# Fitting a nanobody to UPF0235 protein ENO24_05250

How can a binder cover hydrophobic side chains while satisfying the polar groups beside them? The bacterial UPF0235 protein ENO24_05250 poses this problem where a helix meets several strands, mixing valines and leucines with serines, charged residues and exposed backbone.

Target sequence: MESHDEESQPTSVVLSVRVVPGASKSEIVGTEGDALKVRVAAPPVKGKANRELTKTLARALGIASRDVEVVAGHTARLKKVRVHGADPAAVSRLLASTDRLG

Starting nanobody: QVQLVESGGGLVQPGGSLRLSCAASGFLFGYSVMYWVRQAPGKGPEWLSHMNIADGTTKYTDSVKGRFTISRDNAKNTLYLQMNSLKPDDTAVYYCVAKTTSSPGIDYWGQGTQVTVSS

The two are predicted to dock like this:
């Protein structure tokens, strides 16, 4: 059995995300600038908004919240978010939901 | 730095076939969404097809459905467009376009390859 898959695929990927806190519901709503735009149903308090962001992304990607980590921009609206163990197909479908064909 | 290089264009007679290639580098190809777009003289860009590279899921605009097939080779980071039953109306510059995880809001464009369908 070939071990090809583990060597040829990254175990994590980094997403650029722009967060809008204080929303009525948490949802991925498209792009703004060069980043995914994510509304979060949490106040603009660092720990709460980041926790809600990780839950929102984890749900969209079908993974546990502990596998989504804010790695830059903890206090900024523009964040870098590392995603561990996500199915690459789920990641690409997330990107496609913001595209022009559908 | 993201690079997309199209090739395989040329002159072909109506009813003919061409296979376009797009060599990609500088981003995680396997996590990307890739597109083929064409622009004919005097017209705006027409988005023809896309593929979610990870699972191979595709979508096509009606004008090319059944005639054009998008495909990829993940080992070569290369996207393809097989174009069959070509018509004069298919004459255009063809571009590959990438949407990446690191910059989801930016569409990265190649420089294009000319396809001319004429007797």
């Amino acid at each position: 059995m070939e071990s090809h898959d583990e060597e040829s695929q990254p175990t994590s990927v980094v997403l650029s995300v722009r967060v809008v806190p204080g929303a009525s519901k948490s949802e991925i709503v498209g792009t703004e600038g060069d980043a995914l735009k994510v509304r979060v149903a949490a106040p603009p308090v660092k720990g709460k908004a980041n926790r809600e962001l990780t839950k929102t992304l984890a749900r969209a990607l079908g993974i546990a919240s502990r596998d989504v980590e804010v790695v830059a921009g903890h206090t900024a609206r523009l964040k870098k978010v590392r995603v561990h163990g996500a199915d690459p197909a789920a990641v690409s479908r997330l990107l496609a939901s913001t595209d022009r064909l559908g | 730095q993201v690079q997309l290089v199209e090739s395989g264009g040329g002159l072909v007679q109506p009813g003919g076939s061409l296979r376009l290639s797009c060599a990609a580098s500088g981003f995680l190809f396997g996590y990307s969404v890739m597109y083929w777009v064409r622009q004919a003289p005097g017209k705006g860009p027409e988005w023809l097809s896309h593929m979610n590279i990870a699972d191979g899921t595709t979508k096509y605009t009606d004008s090319v459905k059944g005639r054009f097939t998008i495909s990829r080779d993940n080992a070569k980071n290369t996207l393809y467009l097989q174009m069959n039953s070509l018509k004069p109306d298919d004459t255009a510059v063809y571009y590959c376009v990438a949407k990446t995880t690191s910059s989801p809001g930016i569409d990265y464009w190649g420089q294009g390859t000319q396809v001319t369908v004429s007797s």

Numbering runs sequentially along each chain and follows no antibody scheme. Each candidate is compared with the template, the best design so far. All structures and binding effects here, however plausible, are computed rather than measured.

## 1. Ala54Gly + Ile106Leu

Problem: Estimate whether Ala54Gly + Ile106Leu improves, impairs or maintains binding.

Solution: Predicted binding improves, and this candidate becomes the template. In CDR2, Ala54 rests against target Pro88 and Ala89, whereas glycine hydrogen-bonds through its backbone to target Ser92. In CDR3, either residue at 106 touches target Asp34. This comparison cannot separate the two mutations.

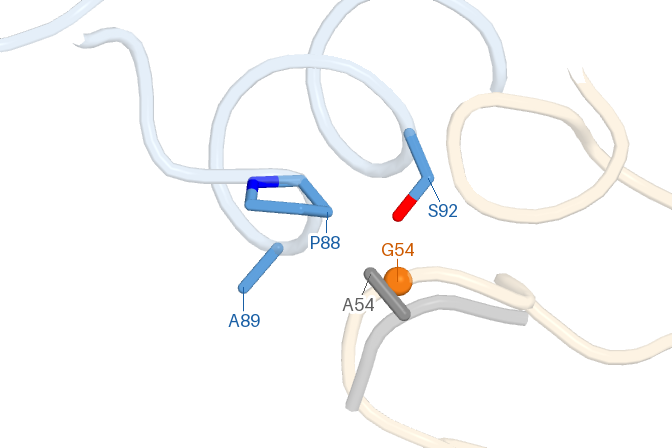
Ala54Gly, with the old side chain gray, the new residue orange, and target Pro88, Ala89 and Ser92 blue. Only one of the repeated predictions is pictured each time, with dashes for its possible hydrogen bonds; the text goes by what most predictions agree on, which may be fewer bonds.

## 2. Asn52Lys

Problem: What does Asn52Lys do to affinity?

Solution: It sharply reduces predicted affinity, so the template stands. Asn52 in CDR2 touches Ser92 on the target helix. A long, charged side chain may fit poorly there, but the variant cannot be placed reliably enough to tell.

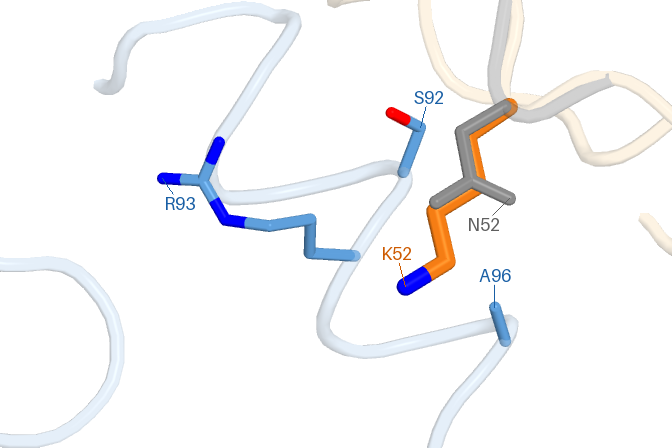
Asn52Lys overlaid on the template's pose, beside target Ser92, Arg93 and Ala96.

## 3. Asn52Leu

Problem: The Asn52Leu variant and the template bind about equally. True or false?

Solution: False; the variant is predicted to bind better and becomes the template. Leucine keeps the contact with target Ser92 and reaches Arg93 and Ala96, while the backbone of binder Ser32 gains a hydrogen bond to target Ser92. A nonpolar side chain apparently suits this helix face better than an amide or a charge.

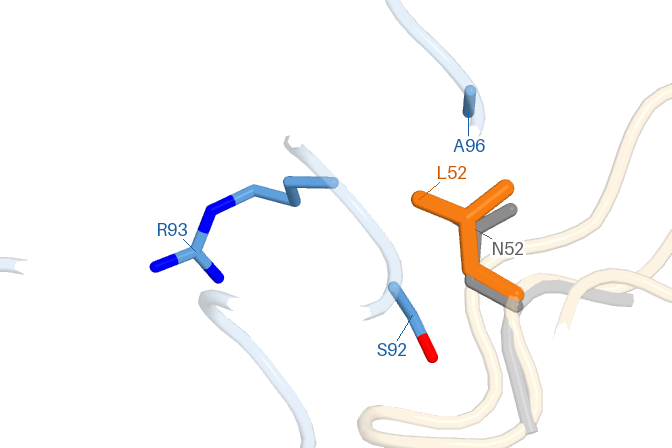
Asn52Leu with target Ser92, Arg93 and Ala96.

## 4. Tyr35Phe

Problem: Would the Tyr35Phe variant outcompete the template?

Solution: Plausibly not; the predictions are evenly matched, and tyrosine stays. This CDR1 ring still touches target Asp99 but loses its hydrogen bond to it. New contacts elsewhere, including hydrogen bonds from binder Thr101 to the target backbone, may compensate.

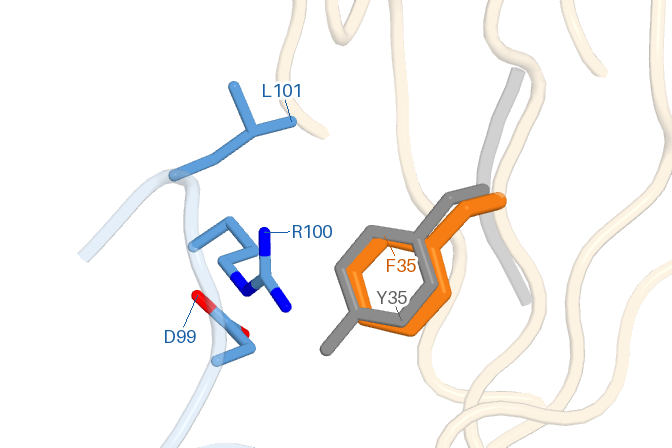
Tyr35Phe with target Asp99, Arg100 and Leu101.

## 5. Pro104Leu

Problem: Is Pro104Leu a gain-of-affinity mutation?

Solution: No, predicted affinity is about unchanged, and proline stays. Both residues at this CDR3 position touch target Leu36 and Leu95, but leucine trades target Ala35 for Thr31 and Asp34. Neighboring binder residues gain some hydrogen bonds and lose others, so the changes may cancel.

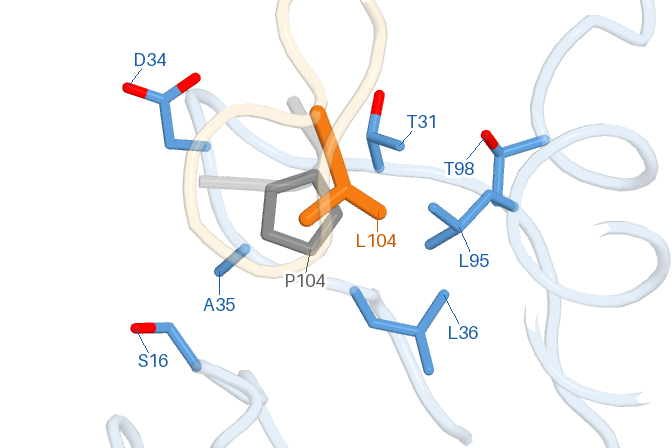
Pro104Leu with target Thr31, Asp34, Ala35, Leu36 and Leu95.

## 6. Asp55Ser

Problem: Does Asp55Ser improve, impair or maintain binding?

Solution: It impairs predicted binding and is dropped. Asp55 in CDR2 touches target Ala89 and forms a salt bridge with target Arg93. Serine keeps only the first contact, suggesting that the negative charge matters.

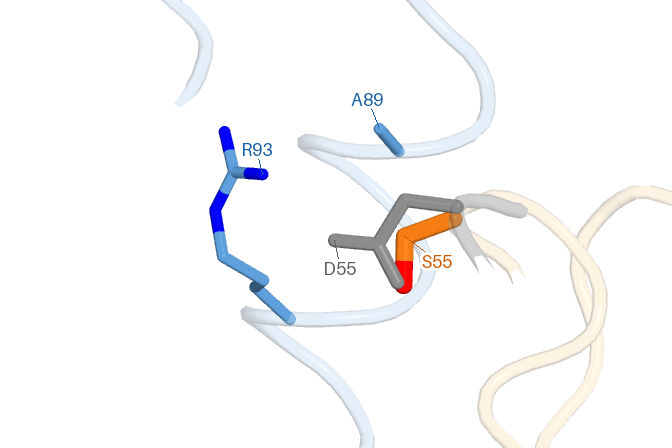
Asp55Ser with target Ala89 and Arg93.

## 7. Thr101Lys

Problem: A basic question: what does Thr101Lys do to affinity?

Solution: Computed affinity falls steeply, and the template stands. Like threonine, lysine at this CDR3 position touches target Val13 and Leu15, and it even adds a hydrogen bond to the backbone of target Val14. The cost of bringing a charge among hydrophobic side chains probably outweighs that bond.

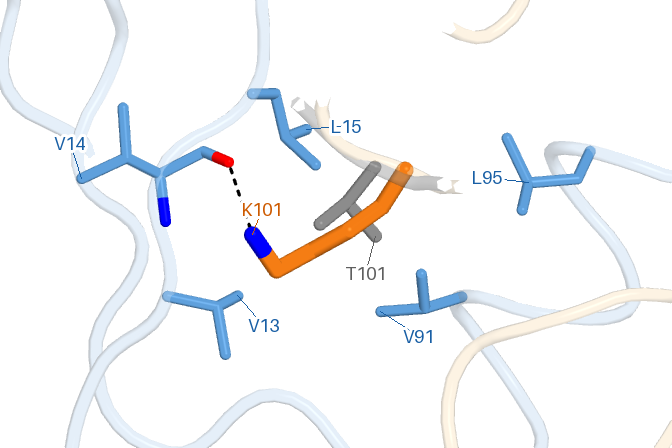
Thr101Lys with target Val13, Val14, Leu15, Val91 and Leu95.

## 8. Thr101Phe

Problem: The Thr101Phe variant binds about as well as the template. True or false?

Solution: False; modelled binding is better, and phenylalanine is carried forward. The ring retains target Val13 and Leu15 and adds Leu61, Val83, Val91 and Leu95. It seems to fill a hydrophobic pocket between strands and helix that threonine is too small to occupy.

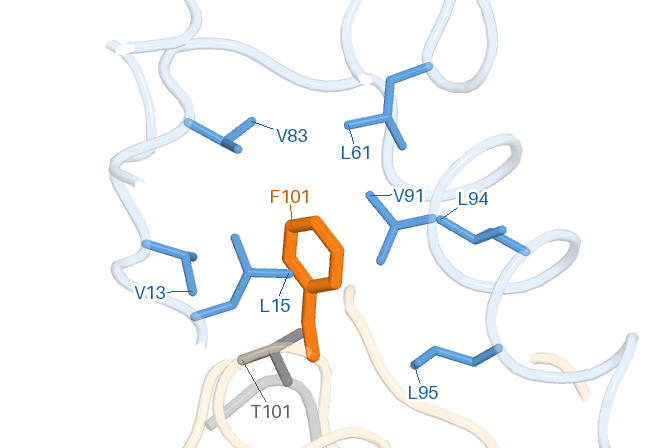
Thr101Phe with target Val13, Leu15, Leu61, Val83, Val91 and Leu95.

## 9. Gly30Asn

Problem: Would the Gly30Asn variant beat the template to the target?

Solution: Plausibly not; they are predicted to bind alike, so glycine stays. Gly30 in CDR1 only grazes target Pro88 and Ser92. Asparagine settles against that proline, but the added contact apparently contributes little.

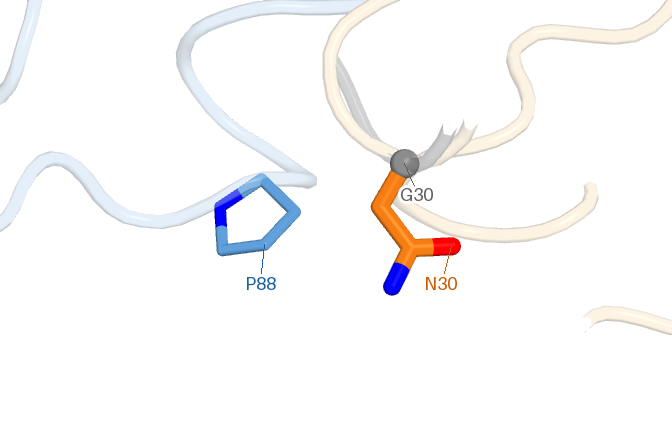
Gly30Asn with target Pro88.

## 10. Asp55Thr

Problem: Does Asp55Thr bring a gain in affinity?

Solution: No, it lowers predicted affinity, and aspartate stays. Threonine, like serine, preserves the contact with target Ala89 but forfeits the salt bridge to Arg93. Two neutral replacements now point to the value of that charge pair.

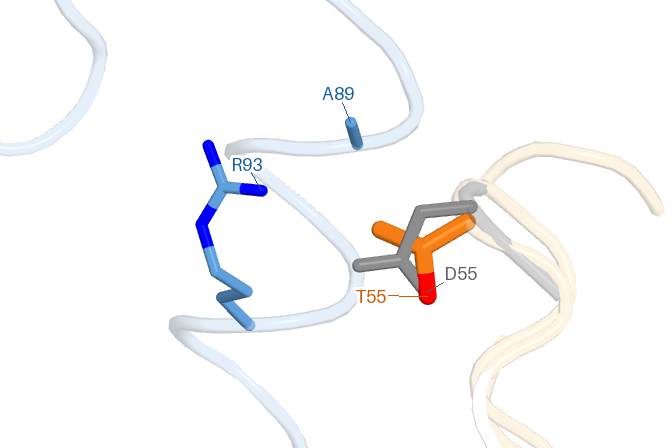
Asp55Thr with target Ala89 and Arg93.

## 11. Val33Leu

Problem: Estimate whether Val33Leu strengthens, weakens or maintains binding.

Solution: It is expected to maintain binding, and valine stays. Val33 in CDR1 lies against target Ser92, Leu95 and Ala96. Leucine exchanges the first of these for target Asp99, apparently shifting its contact along the helix without net benefit.

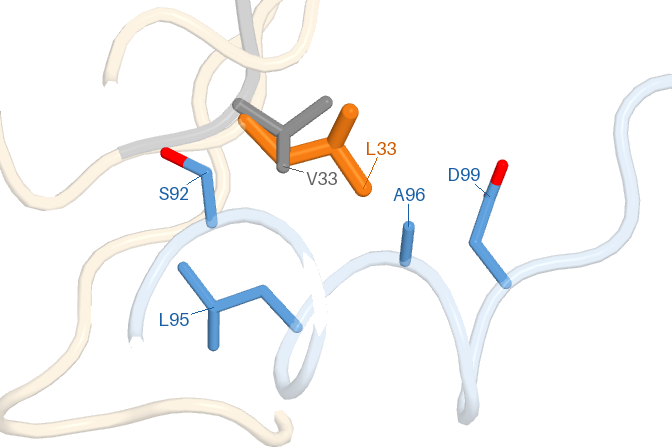
Val33Leu with target Ser92, Leu95, Ala96 and Asp99.

## 12. Lys59Ser + Ser103Asn

Problem: What does Lys59Ser + Ser103Asn do to affinity?

Solution: It raises predicted affinity, and both mutations enter the template. In CDR2, serine gives up lysine's packing and hydrogen bond with target Leu101. In CDR3, Ser103 merely brushes target Asp34, whereas asparagine hydrogen-bonds to target Ser16. Binder Ser102 also gains a bond to the backbone of target Val14. A closer fit along this strand may explain the gain, though neither mutation can take sole credit.

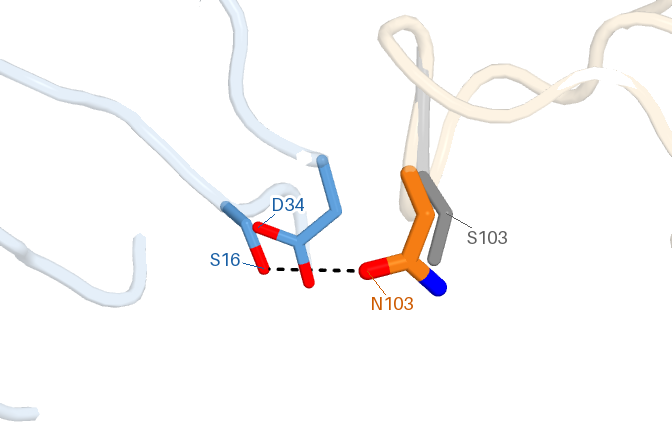
Ser103Asn with target Ser16 and Asp34.

## 13. Asn103Gly

Problem: The Asn103Gly variant and the template bind about equally. True or false?

Solution: False; predicted binding is far worse, and asparagine stays. Glycine loses the hydrogen bond to target Ser16, and binder Leu28 and Tyr31 lose contacts too. Extra flexibility in CDR3 may add to the cost.

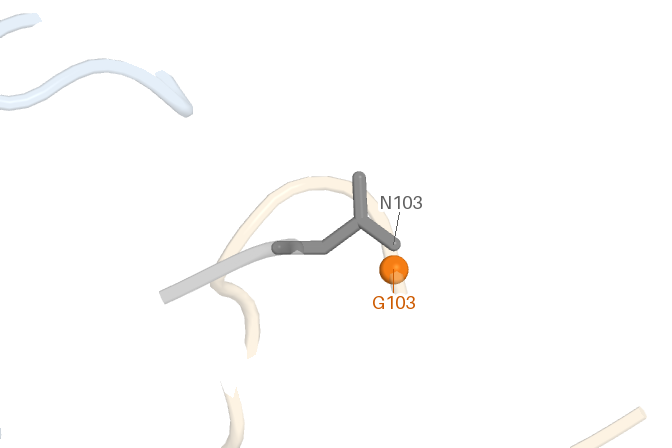
Asn103Gly, with the template overlaid on the variant's pose and no target residue near enough to draw.

## 14. Val33Gln + Pro104Ile

Problem: Would the Val33Gln + Pro104Ile variant outcompete the template?

Solution: No, it is predicted to lose by a wide margin and is dropped. In the template, Val33 meets the target helix, while Pro104 touches target Leu15, Thr31, Ala35 and Leu36. Glutamine adds polarity and isoleucine removes proline's backbone constraint, but without a trustworthy model of the complex, the cause remains open.

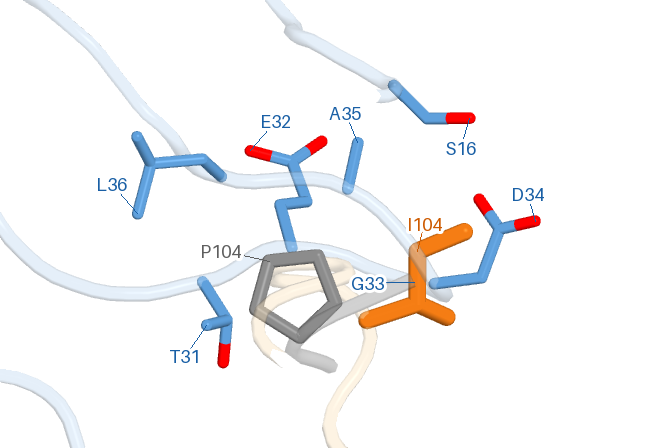
Pro104Ile overlaid on the template's pose, near target Ser16, Thr31, Asp34, Ala35 and Leu36.

## 15. Gly54Ala

Problem: Is Gly54Ala a gain-of-affinity mutation?

Solution: No, it greatly reduces computed affinity, and glycine stays. Alanine regains target Pro88 and Ala89 but loses the backbone hydrogen bond to Ser92, perhaps because its methyl group holds the loop away from the helix. This reversal isolates half of the first candidate and supports a real role for binder Gly54, at least in this template.

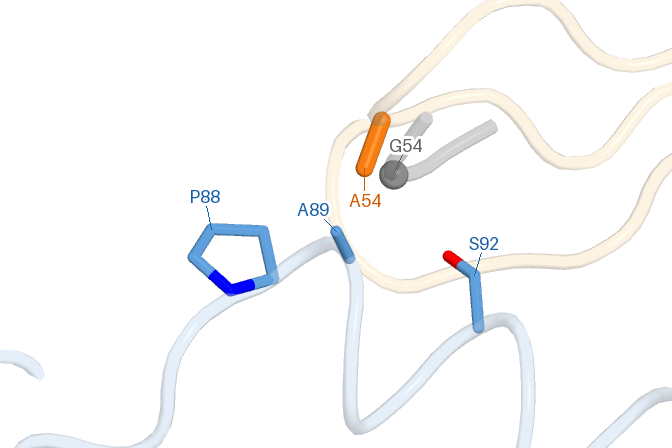
Gly54Ala with target Pro88, Ala89 and Ser92.

## 16. Gly105Pro

Problem: Estimate whether Gly105Pro improves, impairs or maintains binding.

Solution: It severely impairs predicted binding, so the template stands. Gly105 in CDR3 forms a backbone-to-backbone hydrogen bond with target Asp34, which proline scarcely reaches. Proline lacks an amide hydrogen and restricts the loop's shape, and either property could break that bond.

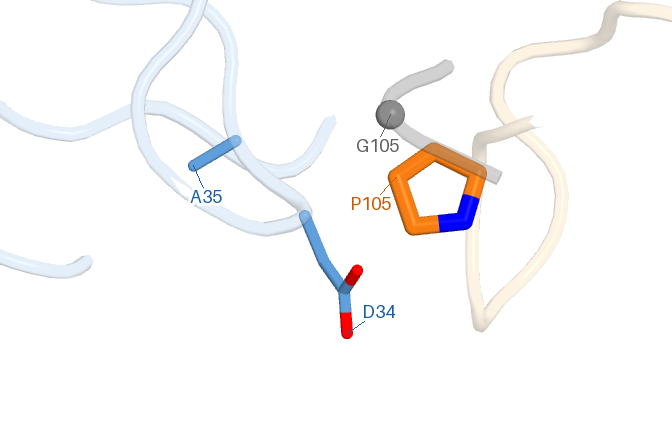
Gly105Pro, with the template overlaid on the variant's pose, beside target Asp34 and Ala35.

## What this target wants from a binder

The best design is candidate 12, carrying Asn52Leu + Ala54Gly + Lys59Ser + Thr101Phe + Ser103Asn + Ile106Leu. It is predicted to bind far better than the starting nanobody, with a confidently modelled interface.

Final sequence: QVQLVESGGGLVQPGGSLRLSCAASGFLFGYSVMYWVRQAPGKGPEWLSHMLIGDGTTSYTDSVKGRFTISRDNAKNTLYLQMNSLKPDDTAVYYCVAKTFSNPGLDYWGQGTQVTVSS

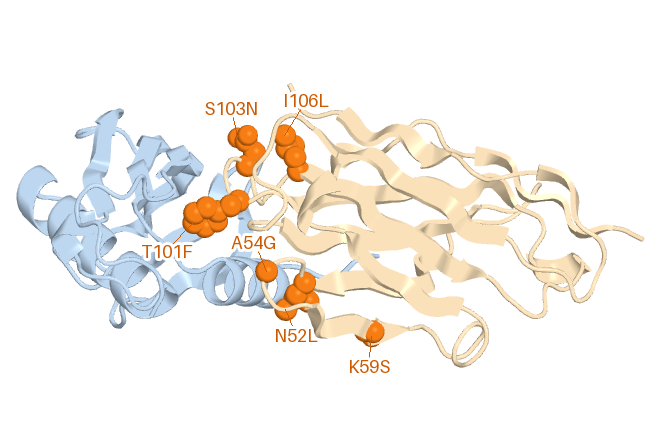
The final complex, with the target pale blue, the binder pale orange and side chains that differ from the start as orange spheres.

In CDR3, the predictions favor a large hydrophobic ring at 101, seated among target Val13, Leu15, Val83, Val91 and Leu95. Beside it, they favor hydrogen bonds from Asn103 to target Ser16 and from the Gly105 backbone to target Asp34.

In CDR2, they favor nonpolar leucine at 52 against the target helix, glycine at 54 for a backbone bond to target Ser92, and a negative charge at 55 opposite target Arg93. Binder positions 30, 33, 35 and 104 each tolerate the replacement tested alone, without predicted gain.

The predictions argue against lysine at binder position 52 or 101, even a methyl group at 54, serine or threonine at 55, glycine at 103, proline at 105, and the pair Val33Gln + Pro104Ile.